Designing a minibinder against a Burkholderiaceae glutaredoxin

The starting design is a 79-residue minibinder that rests its second and third helices against a glutaredoxin from Burkholderiaceae.

Target sequence: MFTLYGRGWCHLCDDMRDALAPVAAEFGVAVDYIDIDTDAALVARYDEDVPVLLLDGAEVCRHRFDDARVRDALAARR

Starting binder: PEEILRRIAELAGISEEKMRSYVENMLAHIRRRARTREEQVRLARRVARIAASSFEFRSPEDREEFERLTTILLALLLQ

A model of the two together, with the target as the first chain:
């Protein structure tokens, strides 16, 4: 499962979410989008670092979608 | 305020409608977290700085202008 940390006033977060969606669908992997502003601990950890993308709890990339890293992580998963 | 919104959207390279949506979300965030006018202005400045990191600007000068104008817009709309 992908986890994408973002927030509602972050354009890069929207960009990463949009770029991830077709790749996640291709591999049949669910995406859990988490708005960090709903949790003080997440704000403390990611406030200036979103978006951050994890696959099964392991960070894959942040700030900009990295197609090669995402696909490599998905391949290693199988 | 509409002139400022138009300008920050232009600097960030996105539509006015999209920028308005982000500004509305910034306002909602500030209103939930800041109680005094001083807190609102301080948080508006921080929010503008963080928001700027999510766009590509043509120059550092454009980024600085975006931050300044966004802070002003947020402070005006919070009144």
């Amino acid at each position: 499962m992908f986890t994408l940390y973002g927030r509602g006033w972050c354009h890069l977060c929207d960009d990463m979410r949009d770029a991830l969606a077709p790749v996640a669908a291709e591999f049949g992997v669910a995406v859990d989008y988490i708005d960090i502003d709903t949790d003080a601990a997440l704000v403390a950890r990611y406030d200036e670092d979103v978006p951050v993308l994890l696959l099964d709890g392991a960070e894959v990339c942040r700030h900009r979608f990295d197609d090669a890293r995402v696909r490599d992580a998905l391949a290693a998963r199988r | 305020p509409e002139e400022i919104l138009r300008r920050i959207a232009e600097l960030a390279g996105i539509s006015e409608e999209k920028m308005r949506s982000y500004v509305e979300n910034m306002l909602a965030h500030i209103r939930r977290r800041a109680r005094t006018r001083e807190e609102q202005v301080r948080l508006a400045r921080r929010v503008a700085r963080i928001a700027a990191s999510s766009f590509e600007f043509r120059s550092p000068e454009d980024r600085e202008e975006f931050e300044r104008l966004t802070t002003i817009l947020l402070a005006l709309l919070l009144q």

Binder residues Y22, N25, M26, H29, V47, I50 and A51 surround W9 on a target loop. Binder I14, Y22, S54 and F55 meet the target's helical H11, while R46, R49 and E56 form salt bridges. All structures and binding effects here come from calculation rather than experiment. Each variant edits the binder and is compared with the template, the best design so far.

1. I50, in helix 3, packs against target W9 and E48, and the loop residue E56 forms a salt bridge with target R64. What do I50M and E56Y do together? Prediction: The pair is expected to reduce affinity. Y56 reaches target H11, L12 and D15 but cannot keep the salt bridge, and M50 shifts to target D47. Binder N25 and A51 also leave target W9, so the losses may outweigh the new contacts.

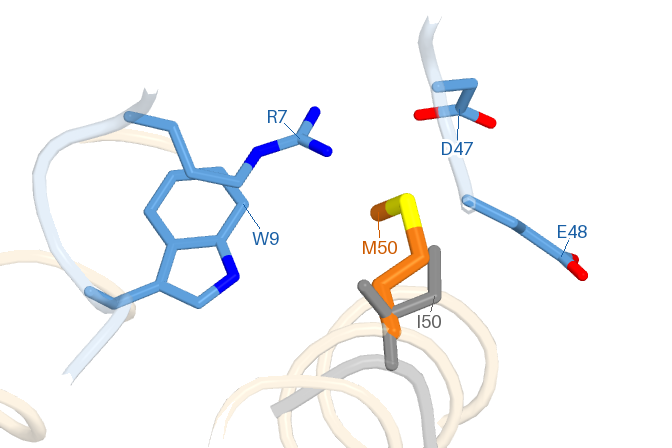
I50M beside target W9, D47 and E48, with the old side chain gray, the new one orange and target residues blue. These views use one predicted model apiece and draw its polar contacts as dashes; the discussion ignores those that don't recur across predictions.

2. V47, in helix 3, touches target W9. How does V47Y fare? Prediction: It comes out far behind. Tyrosine still meets W9, but binder H29 loses that contact, and R46 loses its salt bridge to target E48. The ring probably crowds its neighbors.

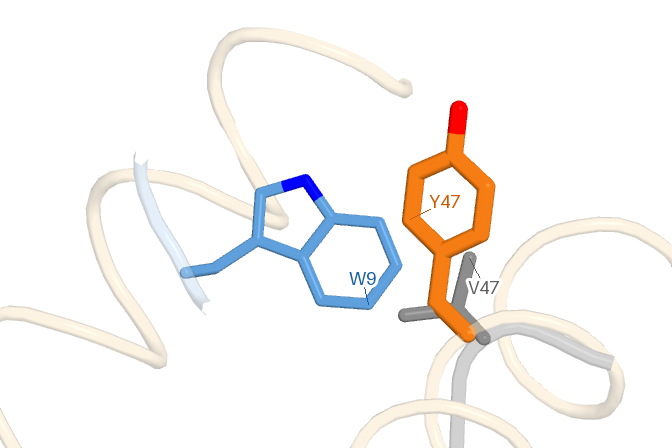
V47Y with target W9.

3. Y22, in helix 2, lies against target W9, C10 and H11 and hydrogen-bonds to H11 and D14. I50 touches target W9 and E48. What follows from Y22T with I50N? Prediction: Affinity is expected to fall sharply, and no reliable binding arrangement emerges. Smaller polar side chains probably cover W9 poorly, though either edit could be responsible.

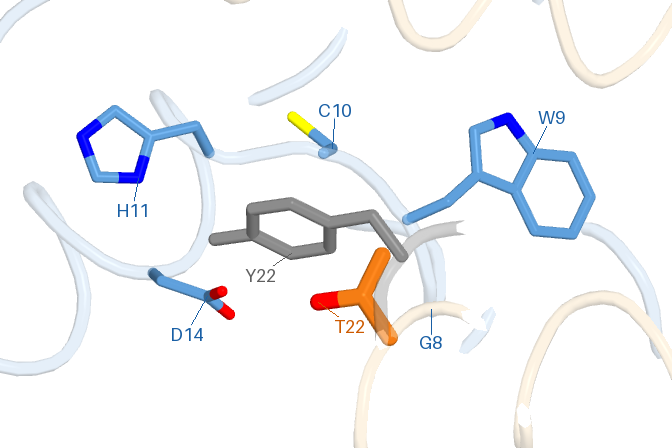
Y22T with target G8, W9, C10, H11 and D14.

4. K18, in helix 2, has no stable target contact, while R49, in helix 3, pairs with target E48. What about K18R with R49F? Prediction: This variant comes out behind. R18 hydrogen-bonds to target H11, but F49 finds no lasting partner and I50 slips off target E48. Losing the charge pair plausibly costs more than the new bond supplies.

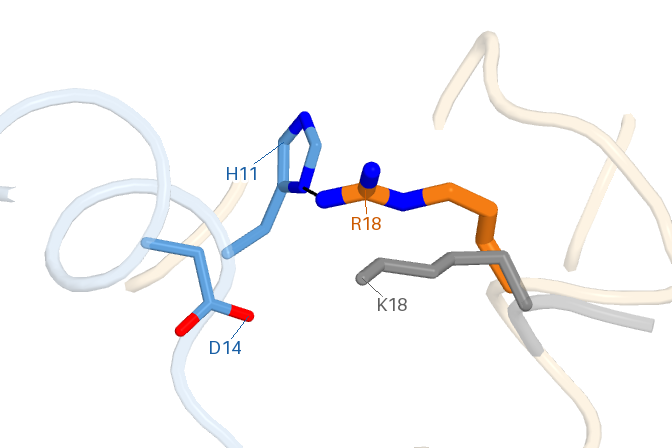
K18R with target H11 and D14.

5. Y22 spans target W9 to H11 and bonds to D14, and A51, in helix 3, sits against target W9. How do Y22P and A51E compare with the template? Prediction: A large loss of affinity is expected, with no dependable placement of the binder. Proline may disrupt helix 2, and glutamate may bury a charge beside the tryptophan.

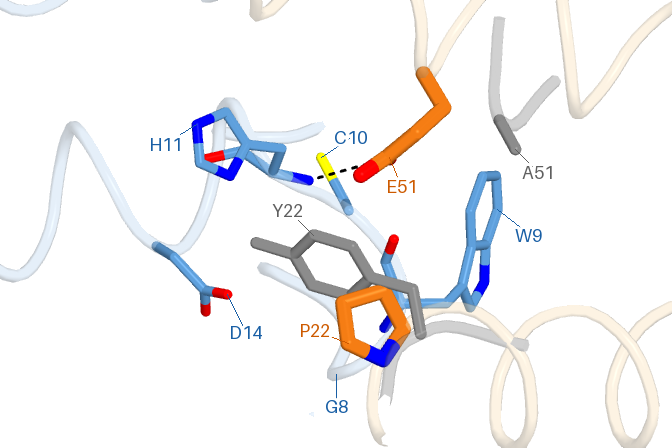
Y22P and A51E with target G8, W9, C10, H11 and D14.

6. What happens when A51, touching target W9, takes the single edit A51I? Prediction: Expected affinity is about unchanged. Isoleucine keeps the contact, suggesting room for a larger nonpolar group but little reward for it.

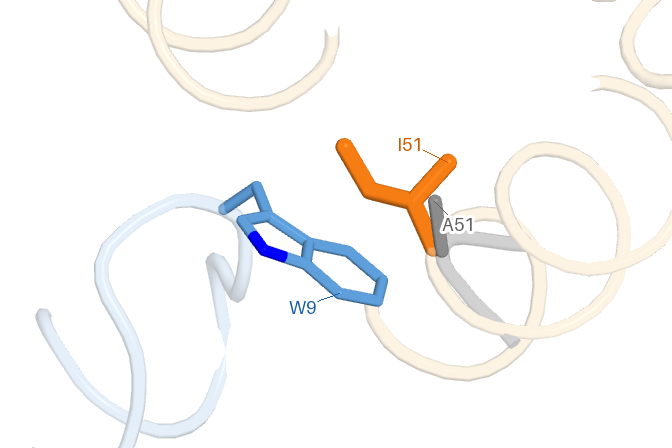
A51I with target W9.

7. N25, in helix 2, packs against target G8 and W9 and hydrogen-bonds to the G8 backbone. What does N25H do? Prediction: It comes out roughly level. Histidine keeps the packing without the hydrogen bond, so that bond appears dispensable.

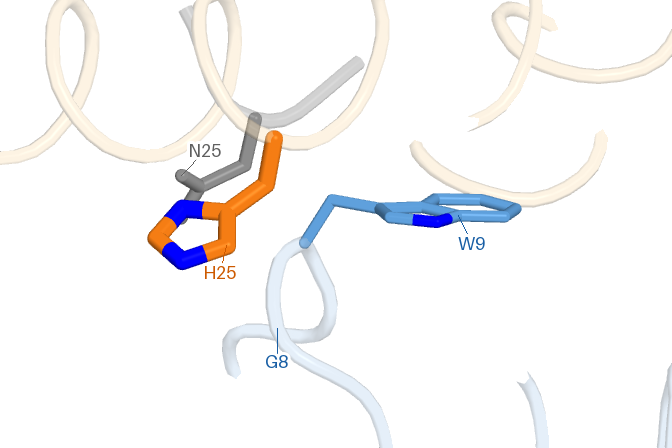
N25H with target G8 and W9.

8. M26, in helix 2, also rests on target W9. What is the effect of M26F? Prediction: The edit is expected to reduce affinity greatly, and the complex cannot be modelled with confidence. A rigid ring may not fit where flexible methionine does.

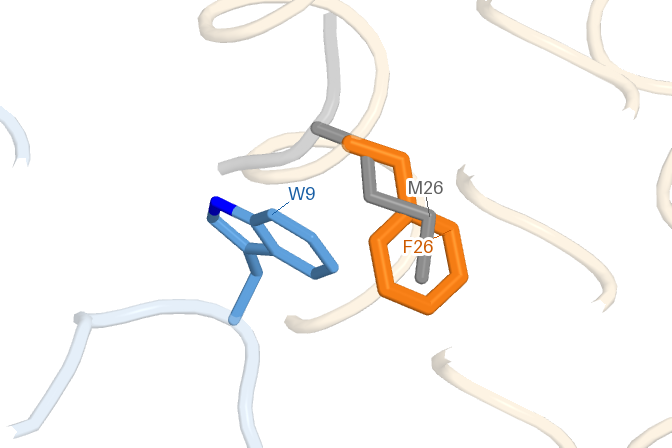
M26F with target W9.

9. H29, in helix 2, contacts target W9 and D37, and V47 contacts target W9. How does H29N with V47W fare? Prediction: The variant falls far behind. Both new residues touch W9, but N29 misses target D37, and binder Y22, N25 and R46 each lose contacts. As with V47Y, bulk at 47 is a likely cause, although H29N may contribute.

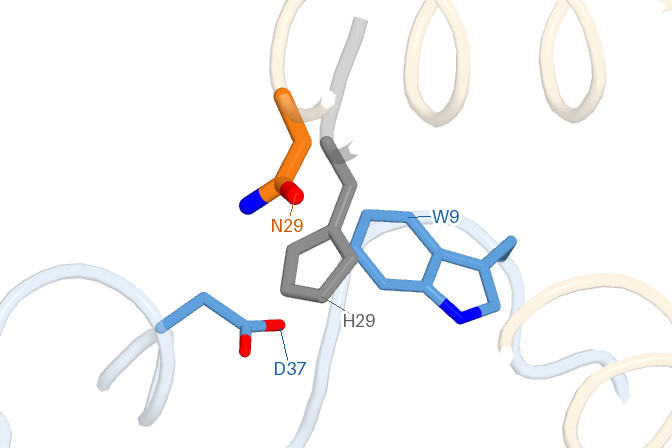
H29N with target W9 and D37.

10. In helix 3, R46 forms salt bridges with target D47 and E48. S54 touches target C10, H11 and L12 and hydrogen-bonds to the H11 backbone. What do R46H and S54Y do? Prediction: Together they are expected to enhance affinity, and both enter the template. H46 trades the salt bridges for a hydrogen bond to target D47. Y54 extends its packing to target R7, W9 and V50 and hydrogen-bonds to R7. That broader coverage may explain the gain, but neither edit is tested alone.

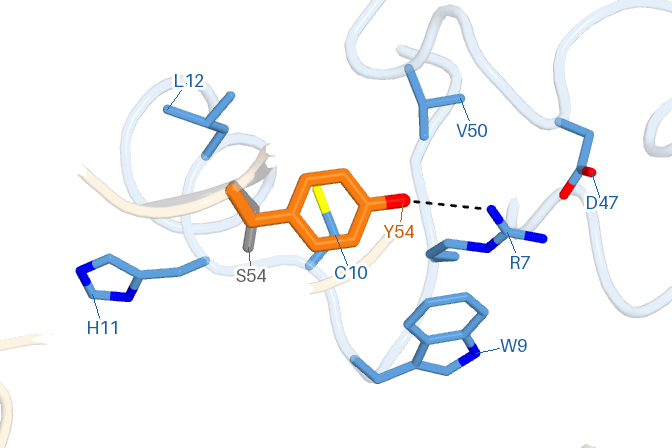
S54Y with target R7, W9, C10, H11, L12, D47 and V50.

11. Y22 hydrogen-bonds to target H11 and D14, and Y54 to target R7. What happens with Y22F and Y54F, which remove both hydroxyls? Prediction: This variant ends up far behind. The binder moves to a different patch, with F22 on target D18 and A21 and F54 near target L4, L20 and Y33. The hydroxyls may help specify where it docks.

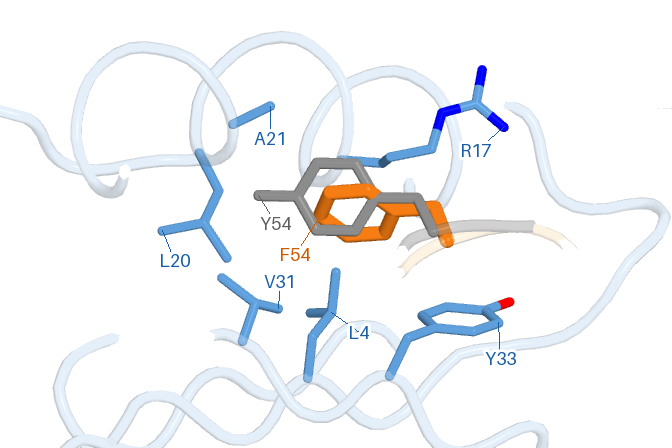
Y54F, with the old binder laid onto the new pose, beside target L4, R17, L20, A21, V31 and Y33.

12. H29 lies against target W9 and D37. How does H29Y compare? Prediction: Little change in affinity is expected. Tyrosine keeps both contacts, so either ring seems to serve.

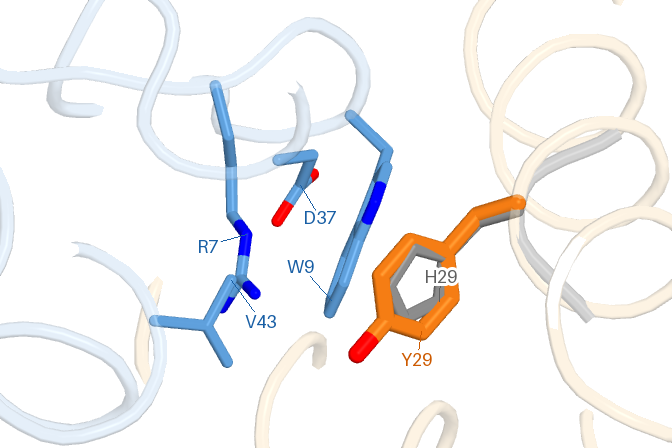
H29Y with target R7, W9, D37 and V43.

13. F55, in the loop after helix 3, packs against target H11. What does F55L do? Prediction: It comes out behind. Leucine still touches H11, and binder Y54 gains hydrogen bonds to the target backbone, but Y54 stops packing on target L12 and H29 leaves target D37. A flat aromatic ring may suit the histidine better.

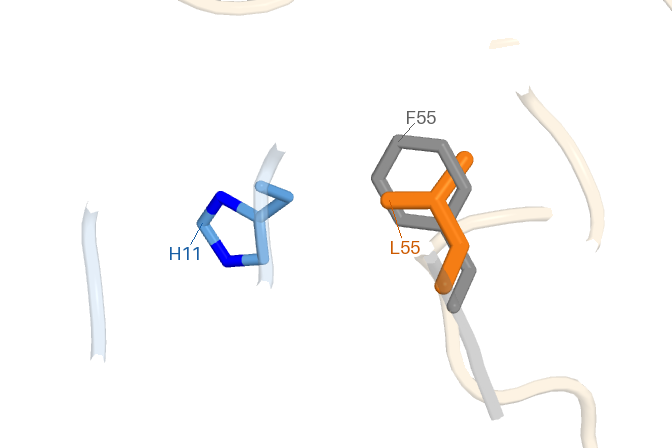
F55L with target H11.

14. H46 hydrogen-bonds to target D47, while Y54 bonds to target R7 and covers W9 through L12 and V50. What follows from H46N with Y54F? Prediction: Affinity is expected to drop steeply. N46 makes no consistent contact, and F54 loses the R7 bond along with packing on target H11 and L12. Either loss could matter.

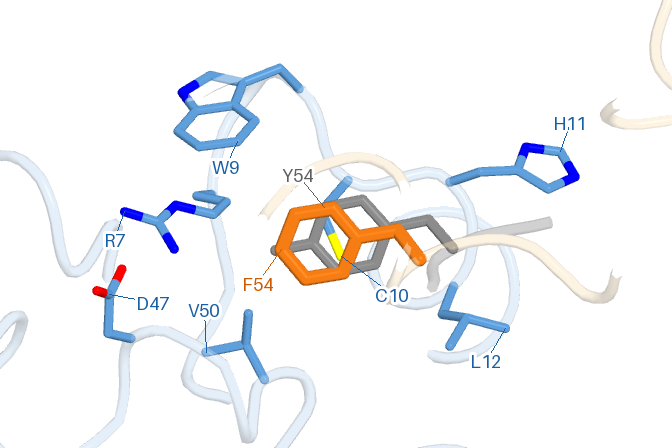
Y54F with target R7, W9, C10, H11, L12, D47 and V50.

15. F55 rests on target H11. What is the effect of F55Y? Prediction: The edit is expected to enhance affinity, and the template now carries Y55. The ring still packs on H11 with no new hydrogen bond, so the contacts do not explain the gain.

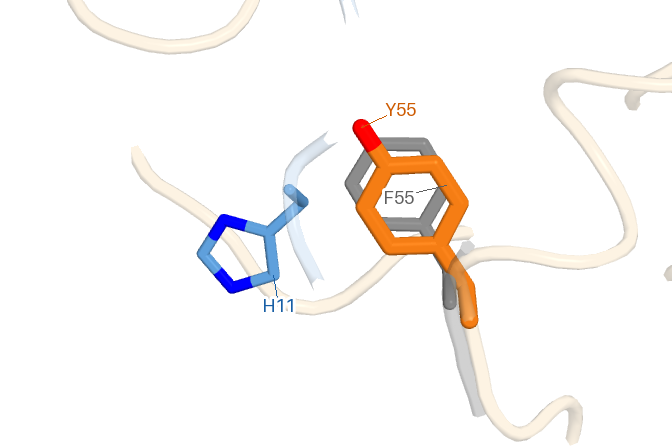
F55Y with target H11.

16. K18 only grazes target H11, and Y54 bonds to target R7 while packing on W9, C10, L12 and V50. How do K18R and Y54F fare together? Prediction: They come out far behind. R18 hydrogen-bonds to target H11 while Y22 loses its own bond there, and F54 gives up target R7 and V50. Every variant containing Y54F fares badly, which points to the hydroxyl, though another edit always accompanies it.

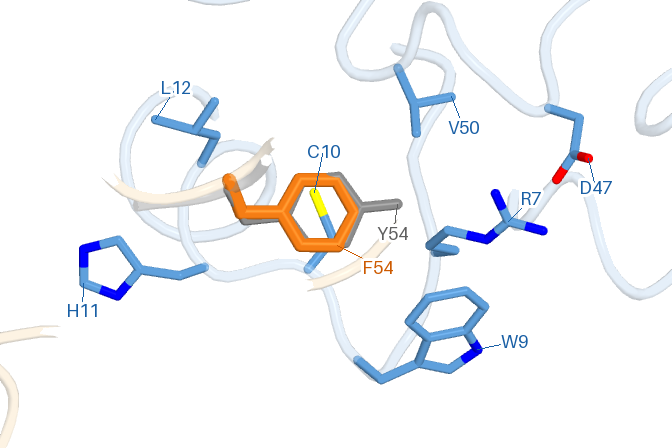
Y54F with target R7, W9, C10, H11, L12, D47 and V50.

17. Y22 packs on and hydrogen-bonds to target H11 and D14, and S53, in helix 3, brushes target L12. What do Y22F and S53E do? Prediction: The pair is expected to reduce affinity greatly. F22 stays on target W9, C10 and H11 but loses the hydrogen bonds, and binder H29 leaves W9. E53 remains marginal to the interface, making the missing hydroxyl the likelier cause.

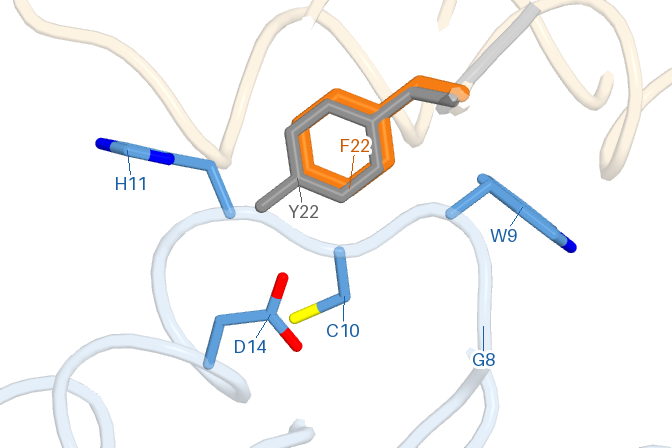
Y22F with target G8, W9, C10, H11 and D14.

The best design overall is variant 15, carrying R46H, S54Y and F55Y. It comes out far ahead of the start in the prediction, with a confidently modelled interface.

Final binder: PEEILRRIAELAGISEEKMRSYVENMLAHIRRRARTREEQVRLARHVARIAASYYEFRSPEDREEFERLTTILLALLLQ

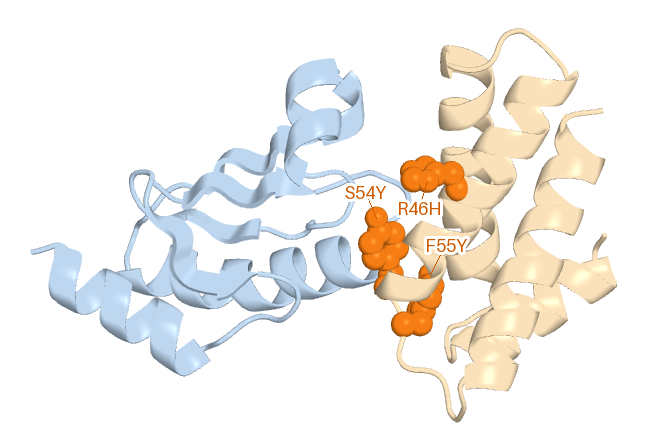
The final complex, with the target pale blue, the binder pale orange and side chains that differ from the start as orange spheres.

The predictions favor a binder that fits closely around target W9 and H11. Tyrosines at binder positions 22 and 54 appear to carry the interface, their rings covering the W9 loop and their hydroxyls bonding to target H11 and D14, and to R7, respectively. Position 55 favors an aromatic ring against target H11, with tyrosine ahead of phenylalanine.

Around target W9, the predictions favor keeping flexible M26, compact V47 and nonpolar I50, while N25H, H29Y and A51I are each tolerated. At the edges, the preferred design pairs binder H46 with target D47, R49 with target E48, and E56 with target R64. The edits to avoid are aromatic bulk at 26 or 47 and leucine at 55 and, on the evidence of paired edits only, removal of the hydroxyl at 22 or 54 or the charge at 49 or 56.